# Reshaping a minibinder against ribosomal protein L18e

The target was the archaeal 50S ribosomal protein L18e, possibly just one domain of it: MKDSFATAVTEELQRAGRGKDAKFLGNISRLMSKPRKNLASVNLAKLDRITKKGEVVVVPGKLLGTGLLAHKLEIYSFGASKAAVEGVEKAGGSISPILELVKKHPKGTGVRIIK

The starting design was a 94-residue minibinder: SLSEEEKERIRKEVEKILEKLNTEEGQEEFKELARKHPEGAVYVLGELAKKASPKKLRLILKAYFLFKDVKKSSASVFRLMVRLERVLAERFNQ

Predicted complex (target, then binder):
Amino acid sequence: MKDSFATAVTEELQRAGRGKDAKFLGNISRLMSKPRKNLASVNLAKLDRITKKGEVVVVPGKLLGTGLLAHKLEIYSFGASKAAVEGVEKAGGSISPILELVKKHPKGTGVRIIK
Amino acid sequence: SLSEEEKERIRKEVEKILEKLNTEEGQEEFKELARKHPEGAVYVLGELAKKASPKKLRLILKAYFLFKDVKKSSASVFRLMVRLERVLAERFNQ
């Protein structure tokens, strides 16, 4: 376990008495460590097309506001335009920073990564 | 948005709170600061994380996890939190 960030996050989850999954945390830490120039951009139209109501989604990149999201999603991303945040909330969903994902879904069960 | 005077006031308060963040008193003080000045708190944590010692980085990460217990309500807070997360990931892996 060479990832100091994943180790520090794991220790804070243990202090809080929360479940954890070292493989999942390592994957999240690796995604967060990617160079910014390699981050994907995903717009609302794409999310609407490839997701279903109520899914938990990680976008390891920036969410863009182009298009319409017509159903509720629980989204975690590395960034979002103001229009994207508004569009997600208008659809009844939520968007949060990536570390909130490991707090709410520490085992990563059922989480989809969309690029 | 916050004036430079208010940012400096919040920075001094955050630094004092970080020194006692392992105590319940310090944690409650941080939560109250974050409730009153969510954008300022996250902004300051991000700036401090850029130069923090390893020990301070751990305290900043702890403060980040405490922040989730405070209502978050704006695109600007979201964007500042994302920025802080990336700084933390980079600094811990240097």

Let's begin with the site. The binder's fourth helix lay against the target helix bearing Ala8, Val9 and Glu12, and reached across to Leu99 and Lys103. Its fifth helix covered the target's Phe5 and a patch running from Gly79 and Ala80 to Ile95, Ser96 and Pro97.

Every structure and binding effect you will meet here was predicted by computation, and none was measured.

## The two contact helices

The first design changed leucine 61 to isoleucine, phenylalanine 65 to leucine, methionine 81 to leucine and arginine 86 to tyrosine. The calculation disfavored it. Leu61 and Phe65 had packed against the target's first helix, Met81 had touched Pro97, and Arg86 had sat near the like-charged Arg36. With no reliable pose for the variant, no single swap could be blamed.

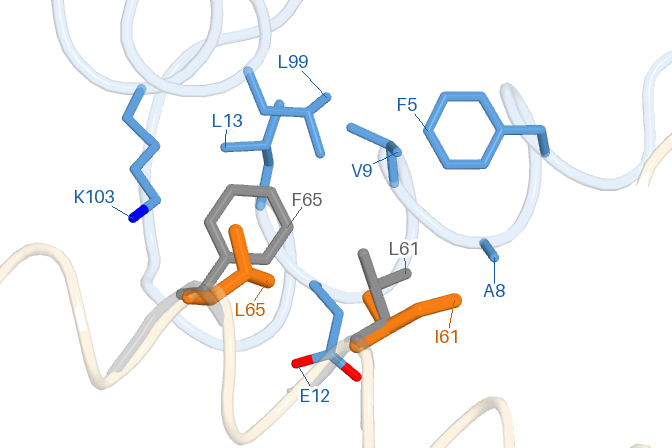
Leucine 61 to isoleucine and phenylalanine 65 to leucine, overlaid on the earlier pose near target Val9 and Glu12, with old side chains gray, new ones orange and target residues blue. Dashes in these pictures mark polar contacts in a single prediction; the text counts only contacts that most of the models share.

Next came phenylalanine 78 to tyrosine, arginine 79 to glutamate, glutamate 85 to aspartate and alanine 89 to aspartate, also disfavored. Arg79 had only grazed the target, but Phe78 had covered the Pro97 patch, Ala89 had touched Phe5, and Glu85 had hydrogen-bonded to the backbone of Ile98 and Leu99. The new pose was uncertain, though aspartate may have been too short for those bonds.

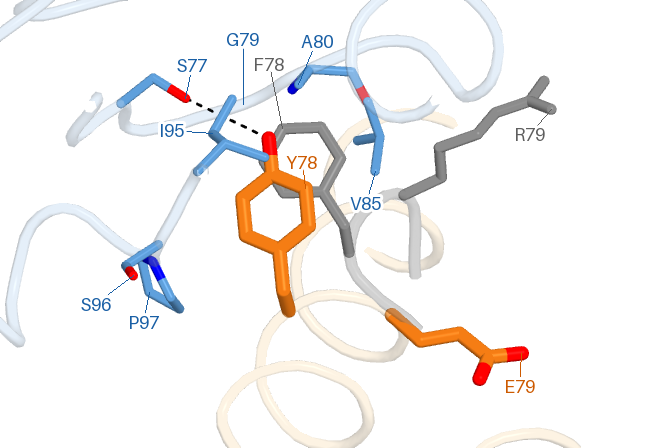
Phenylalanine 78 to tyrosine and arginine 79 to glutamate, near target Ala80, Val85 and Pro97.

Arginine 58 to asparagine with phenylalanine 92 to leucine was disfavored too, and gave no dependable pose. Arg58 had formed a salt bridge with target Glu11, while Phe92 had packed on Ser4, Phe5 and Ala8. Leucine perhaps covered that surface less well.

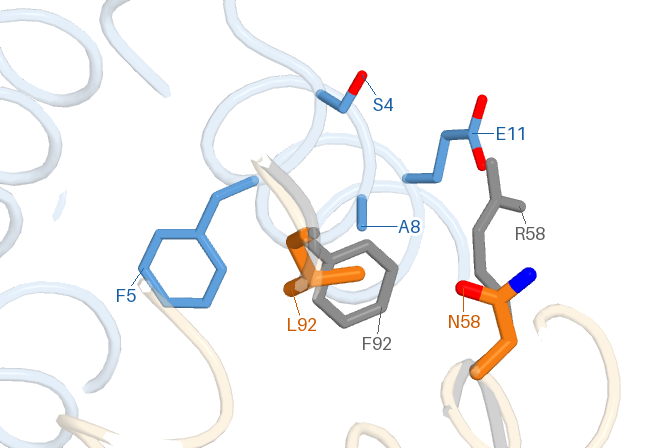
Phenylalanine 92 to leucine and arginine 58 to asparagine, overlaid on the earlier pose by target Phe5, Ala8 and Glu11.

Another design combined leucine 61 to phenylalanine, lysine 68 to isoleucine, phenylalanine 78 to valine and glutamate 85 to arginine. The calculation went against it and could not place it confidently. Removing Lys68 from beside target Arg18 might have eased repulsion, but the other swaps resized two packing residues and reversed the charge of a backbone hydrogen-bond partner.

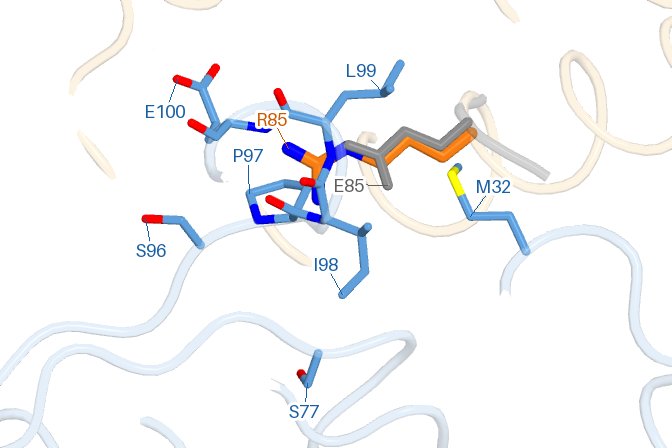
Glutamate 85 to arginine, overlaid on the earlier pose near target Pro97, Ile98 and Leu99.

Then came lysine 68 to tryptophan and alanine 89 to glutamate. This pair was favored and became the best design so far. Where the lysine had faced Arg18, Trp68 packed on target Leu99, Glu100 and Lys103, with a backbone hydrogen bond to Lys103. The binder's Glu89 kept the Phe5 contact and added a salt bridge to Arg36, and its Lys71 now paired with Glu100. Broader packing and better-matched charges could both have helped.

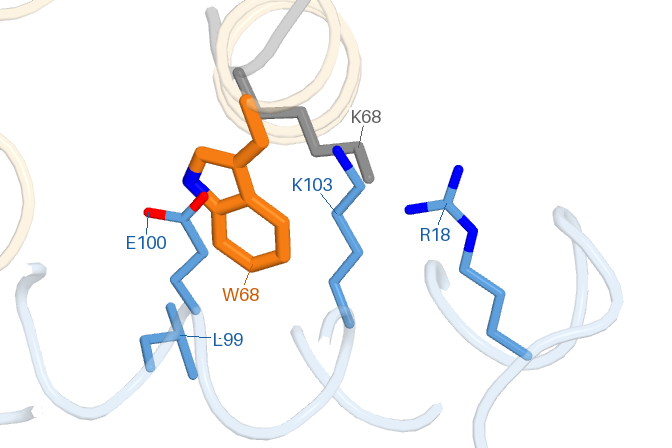
Lysine 68 to tryptophan, with target Arg18, Leu99, Glu100 and Lys103.

## The target's first helix and the connecting loop

Building on that, leucine 88 to phenylalanine was disfavored. Leu88, in the fifth helix, had packed on target Phe5. The variant's pose was unreliable, so crowding by the larger ring was only a plausible explanation.

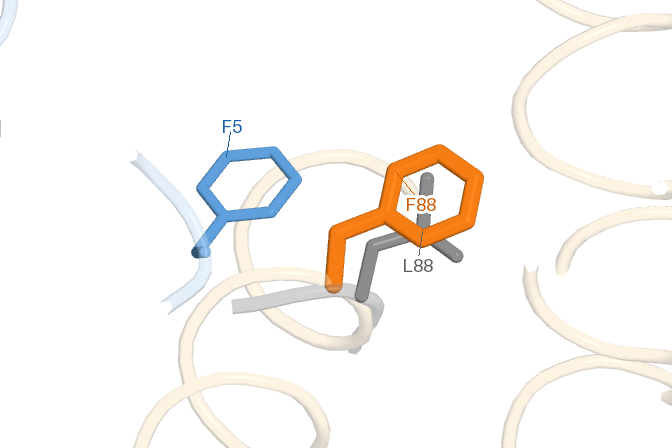
Leucine 88 to phenylalanine, overlaid on the earlier pose beside target Phe5.

The calculation also disfavored lysine 71 to leucine with phenylalanine 92 to tyrosine. One swap removed the charge that linked the binder's loop to Glu100, and the other added a hydroxyl near nonpolar Phe5 and Ala8. Either could have mattered, and no trustworthy pose emerged.

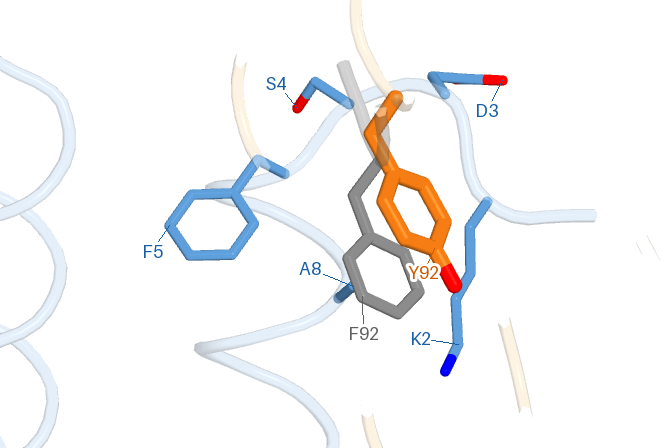
Phenylalanine 92 to tyrosine, near target Ser4, Phe5 and Ala8.

Arginine 58 to aspartate with lysine 71 to tyrosine was strongly disfavored. Arg58 had been pairing with target Glu11 and Glu12, so an acid there was probably repelled, and tyrosine could not keep the salt bridge to Glu100. The binder's placement became uncertain.

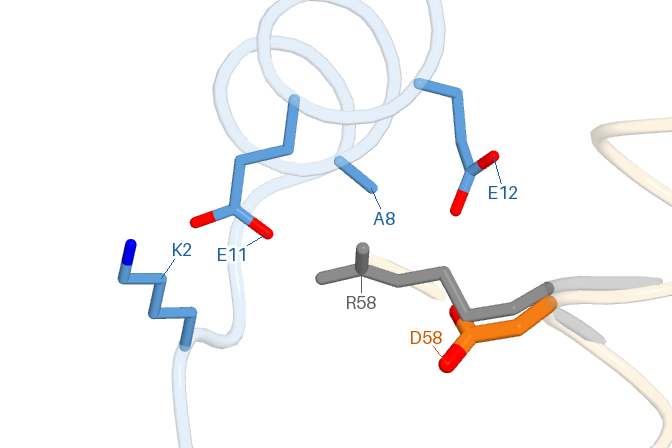
Arginine 58 to aspartate, overlaid on the earlier pose near target Glu11 and Glu12.

What about arginine 58 to tyrosine, alone? The calculation was essentially indifferent, and the swap was not kept. Tyr58 gave up the salt bridges but packed on target Met1 and hydrogen-bonded to Asp3. The positive charge was apparently dispensable when other contacts replaced it.

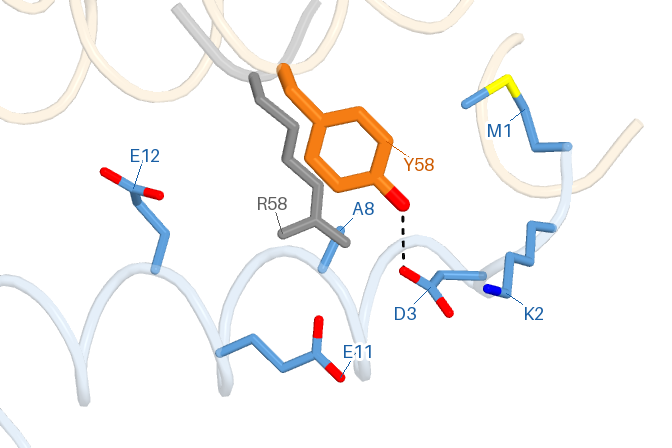
Arginine 58 to tyrosine, with target Met1, Asp3, Glu11 and Glu12.

Lysine 71 to tryptophan with glutamate 85 to aspartate was disfavored, with no firm pose. This again removed the partner of Glu100, while shortening a side chain that had rested on target Leu99.

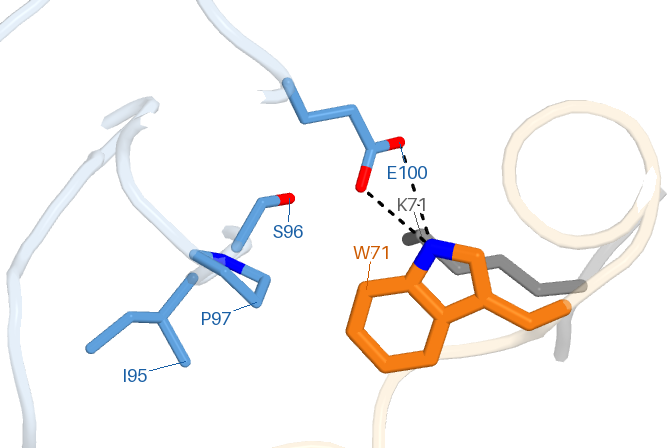
Lysine 71 to tryptophan, near target Pro97 and Glu100.

On its own, phenylalanine 92 to arginine was heavily disfavored. No convincing pose remained, but the result suggested that the nonpolar surface of Phe5 and Ala8 suited a ring much better than a flexible, charged chain.

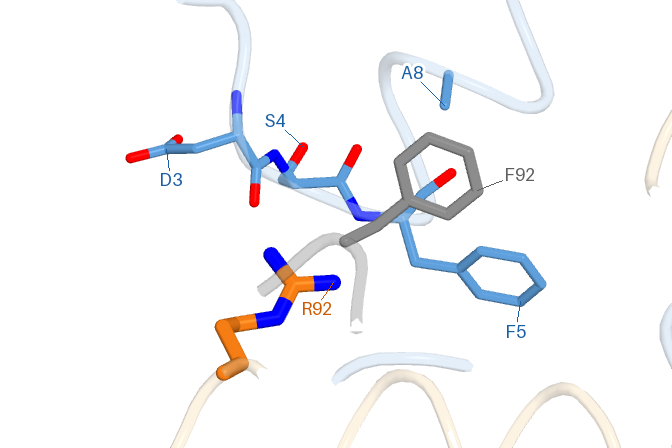
Phenylalanine 92 to arginine, overlaid on the earlier pose by target Phe5 and Ala8.

The calculation favored lysine 62 to arginine, which was carried forward. In the fourth helix, the lysine had scarcely reached target Glu12. Arginine packed on Glu12 and Arg15 and formed a salt bridge with Glu12, which seemingly outweighed the like charge of Arg15.

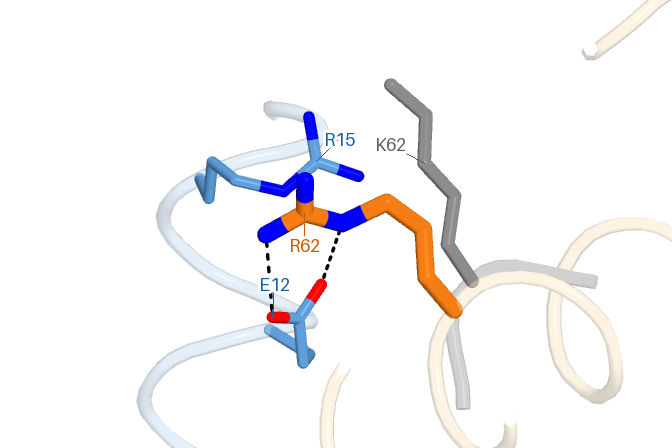
Lysine 62 to arginine, with target Glu12 and Arg15.

Histidine 37 to phenylalanine with lysine 71 to isoleucine was disfavored against the new best design. Position 37 made no stable target contact before or after, while Ile71 lost the Glu100 salt bridge and found no replacement. That loss was the likelier cause, though an effect on the binder's fold could not be excluded.

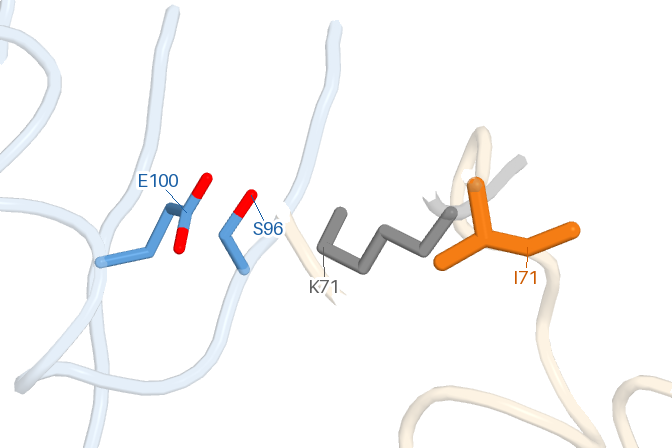
Lysine 71 to isoleucine, near target Ser96 and Glu100.

## The fifth helix and its neighbors

Arginine 58 to methionine, arginine 62 back to lysine, alanine 75 to isoleucine and glutamate 85 to alanine were strongly disfavored together. The arginines had paired with target Glu11 and Glu12, Ala75 had touched Val85, and Glu85 had touched Leu99. Without a credible pose, lost charge pairing could not be separated from altered packing.

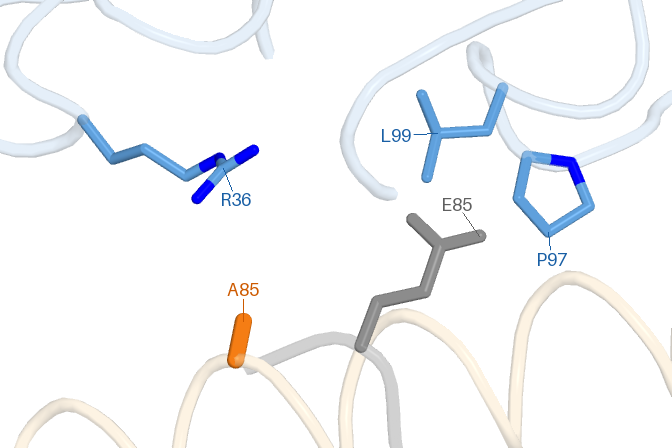
Glutamate 85 to alanine, overlaid on the earlier pose near target Pro97 and Leu99.

Phenylalanine 78 to arginine with asparagine 93 to aspartate was also sharply disfavored, leaving the pose unresolved. The first swap put a charge where a ring had covered the largely nonpolar Pro97 patch. The second altered a residue that had hydrogen-bonded to the backbone of target Ser4 and Phe5.

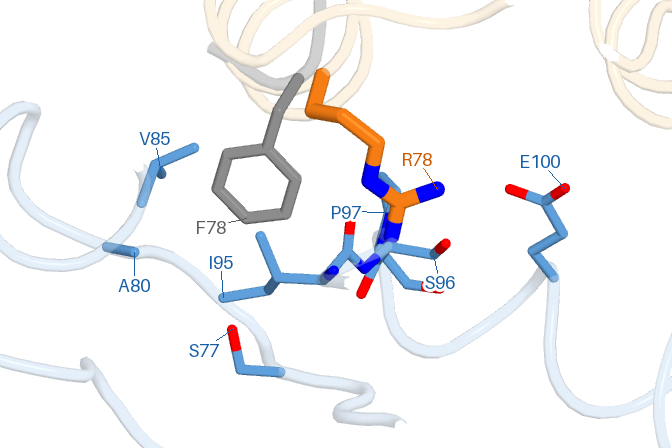
Phenylalanine 78 to arginine, overlaid on the earlier pose by target Ala80, Ile95 and Pro97.

Now consider aspartate 69 to lysine, valine 82 to phenylalanine, arginine 86 to glutamate and asparagine 93 to aspartate. The calculation strongly favored this set, making it the best design so far, and the binder shifted on the target. Val82 had touched target Phe78 and Pro97, whereas Phe82 spread across Gly79, Ala80, Val85, Ile95, Ser96 and Pro97. Position 86 exchanged a like-charge encounter with Arg36 for a salt bridge to the target's Lys62. The binder's Leu61 and Tyr64 settled onto Phe5.

There were losses too. Position 69 gave up salt bridges to Arg18 and Lys103, Asp93 only brushed the target, and Arg58 left Glu11. The new ring and charge pair plausibly compensated, though neither was tested alone. Asp93's presence here also pointed to Arg78 as the previous design's likelier problem.

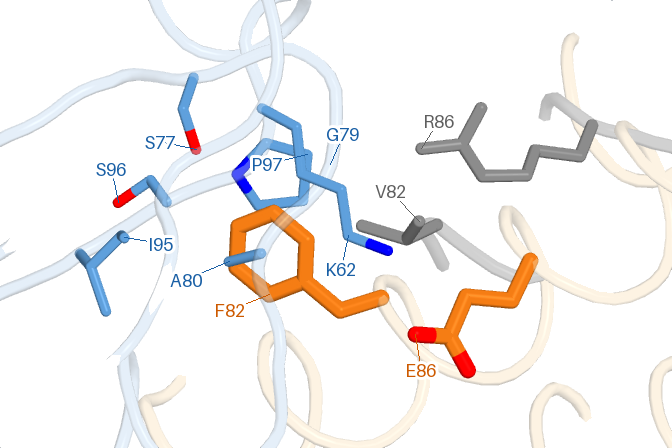
Valine 82 to phenylalanine and arginine 86 to glutamate, with target Lys62, Ala80, Ile95 and Pro97.

From there, tyrosine 64 to lysine with arginine 79 to methionine was strongly disfavored. Tyr64 had packed on target Phe5 and Leu99, but lysine barely reached Leu99. Arg79 had packed on Val85 and paired with the target's Glu89, while methionine made only glancing contacts. The pose moved again, and restoring Arg58's bridge to Glu11 evidently did not make up the difference.

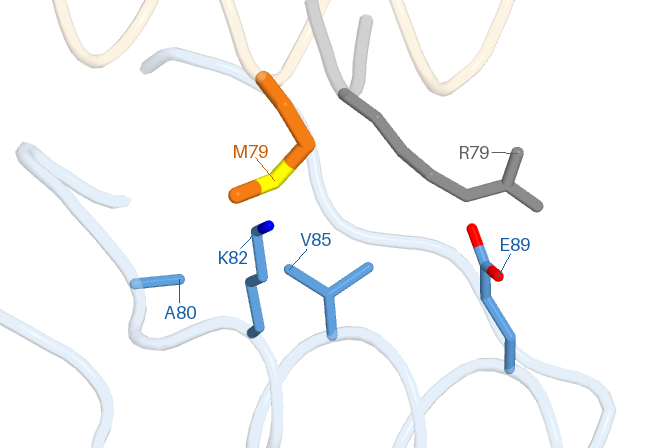
Arginine 79 to methionine, with target Ala80, Lys82, Val85 and Glu89.

## The interface as a whole

The best design overall carried Arg62, Trp68, Lys69, Phe82, Glu86, Glu89 and Asp93. It had a confidently modelled interface and was strongly favored over the start: SLSEEEKERIRKEVEKILEKLNTEEGQEEFKELARKHPEGAVYVLGELAKKASPKKLRLILRAYFLFWKVKKSSASVFRLMFRLEEVLEERFDQ

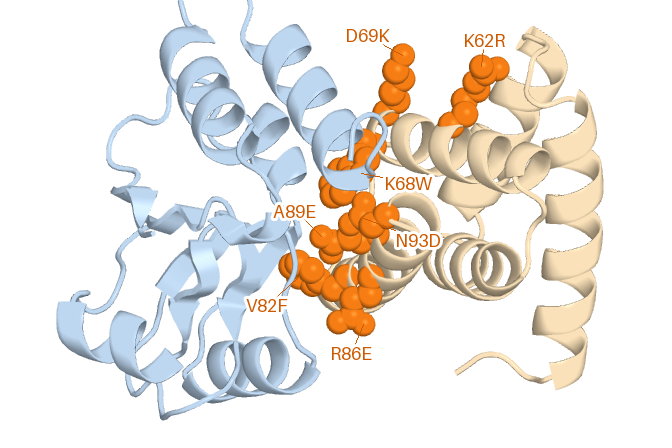
The final complex, with the target pale blue, the binder pale orange and side chains that differ from the start as orange spheres.

So what did this target want? The predictions favored broad nonpolar coverage. Binder Leu61, Tyr64, Leu88 and Phe92 gathered around target Phe5, and Phe65 covered Ala8 and Val9. Aromatic side chains at binder positions 68, 78 and 82 covered the surface around Pro97.

Around that packing, the predictions favored complementary charges: acids at binder positions 86 and 89 for the target's Lys62 and Arg36, and arginine at 79 for the target's Glu89. Arg62 helped in the earlier pose, although it was not among the main contacts after the shift.

The clearest things to avoid were a positive charge at binder position 92 and a bulkier ring at 88. Designs replacing Lys71, Phe78 or Glu85, or Tyr64 and Arg79 together, were also disfavored, but those swaps always came in combination, so the warning against each is less certain.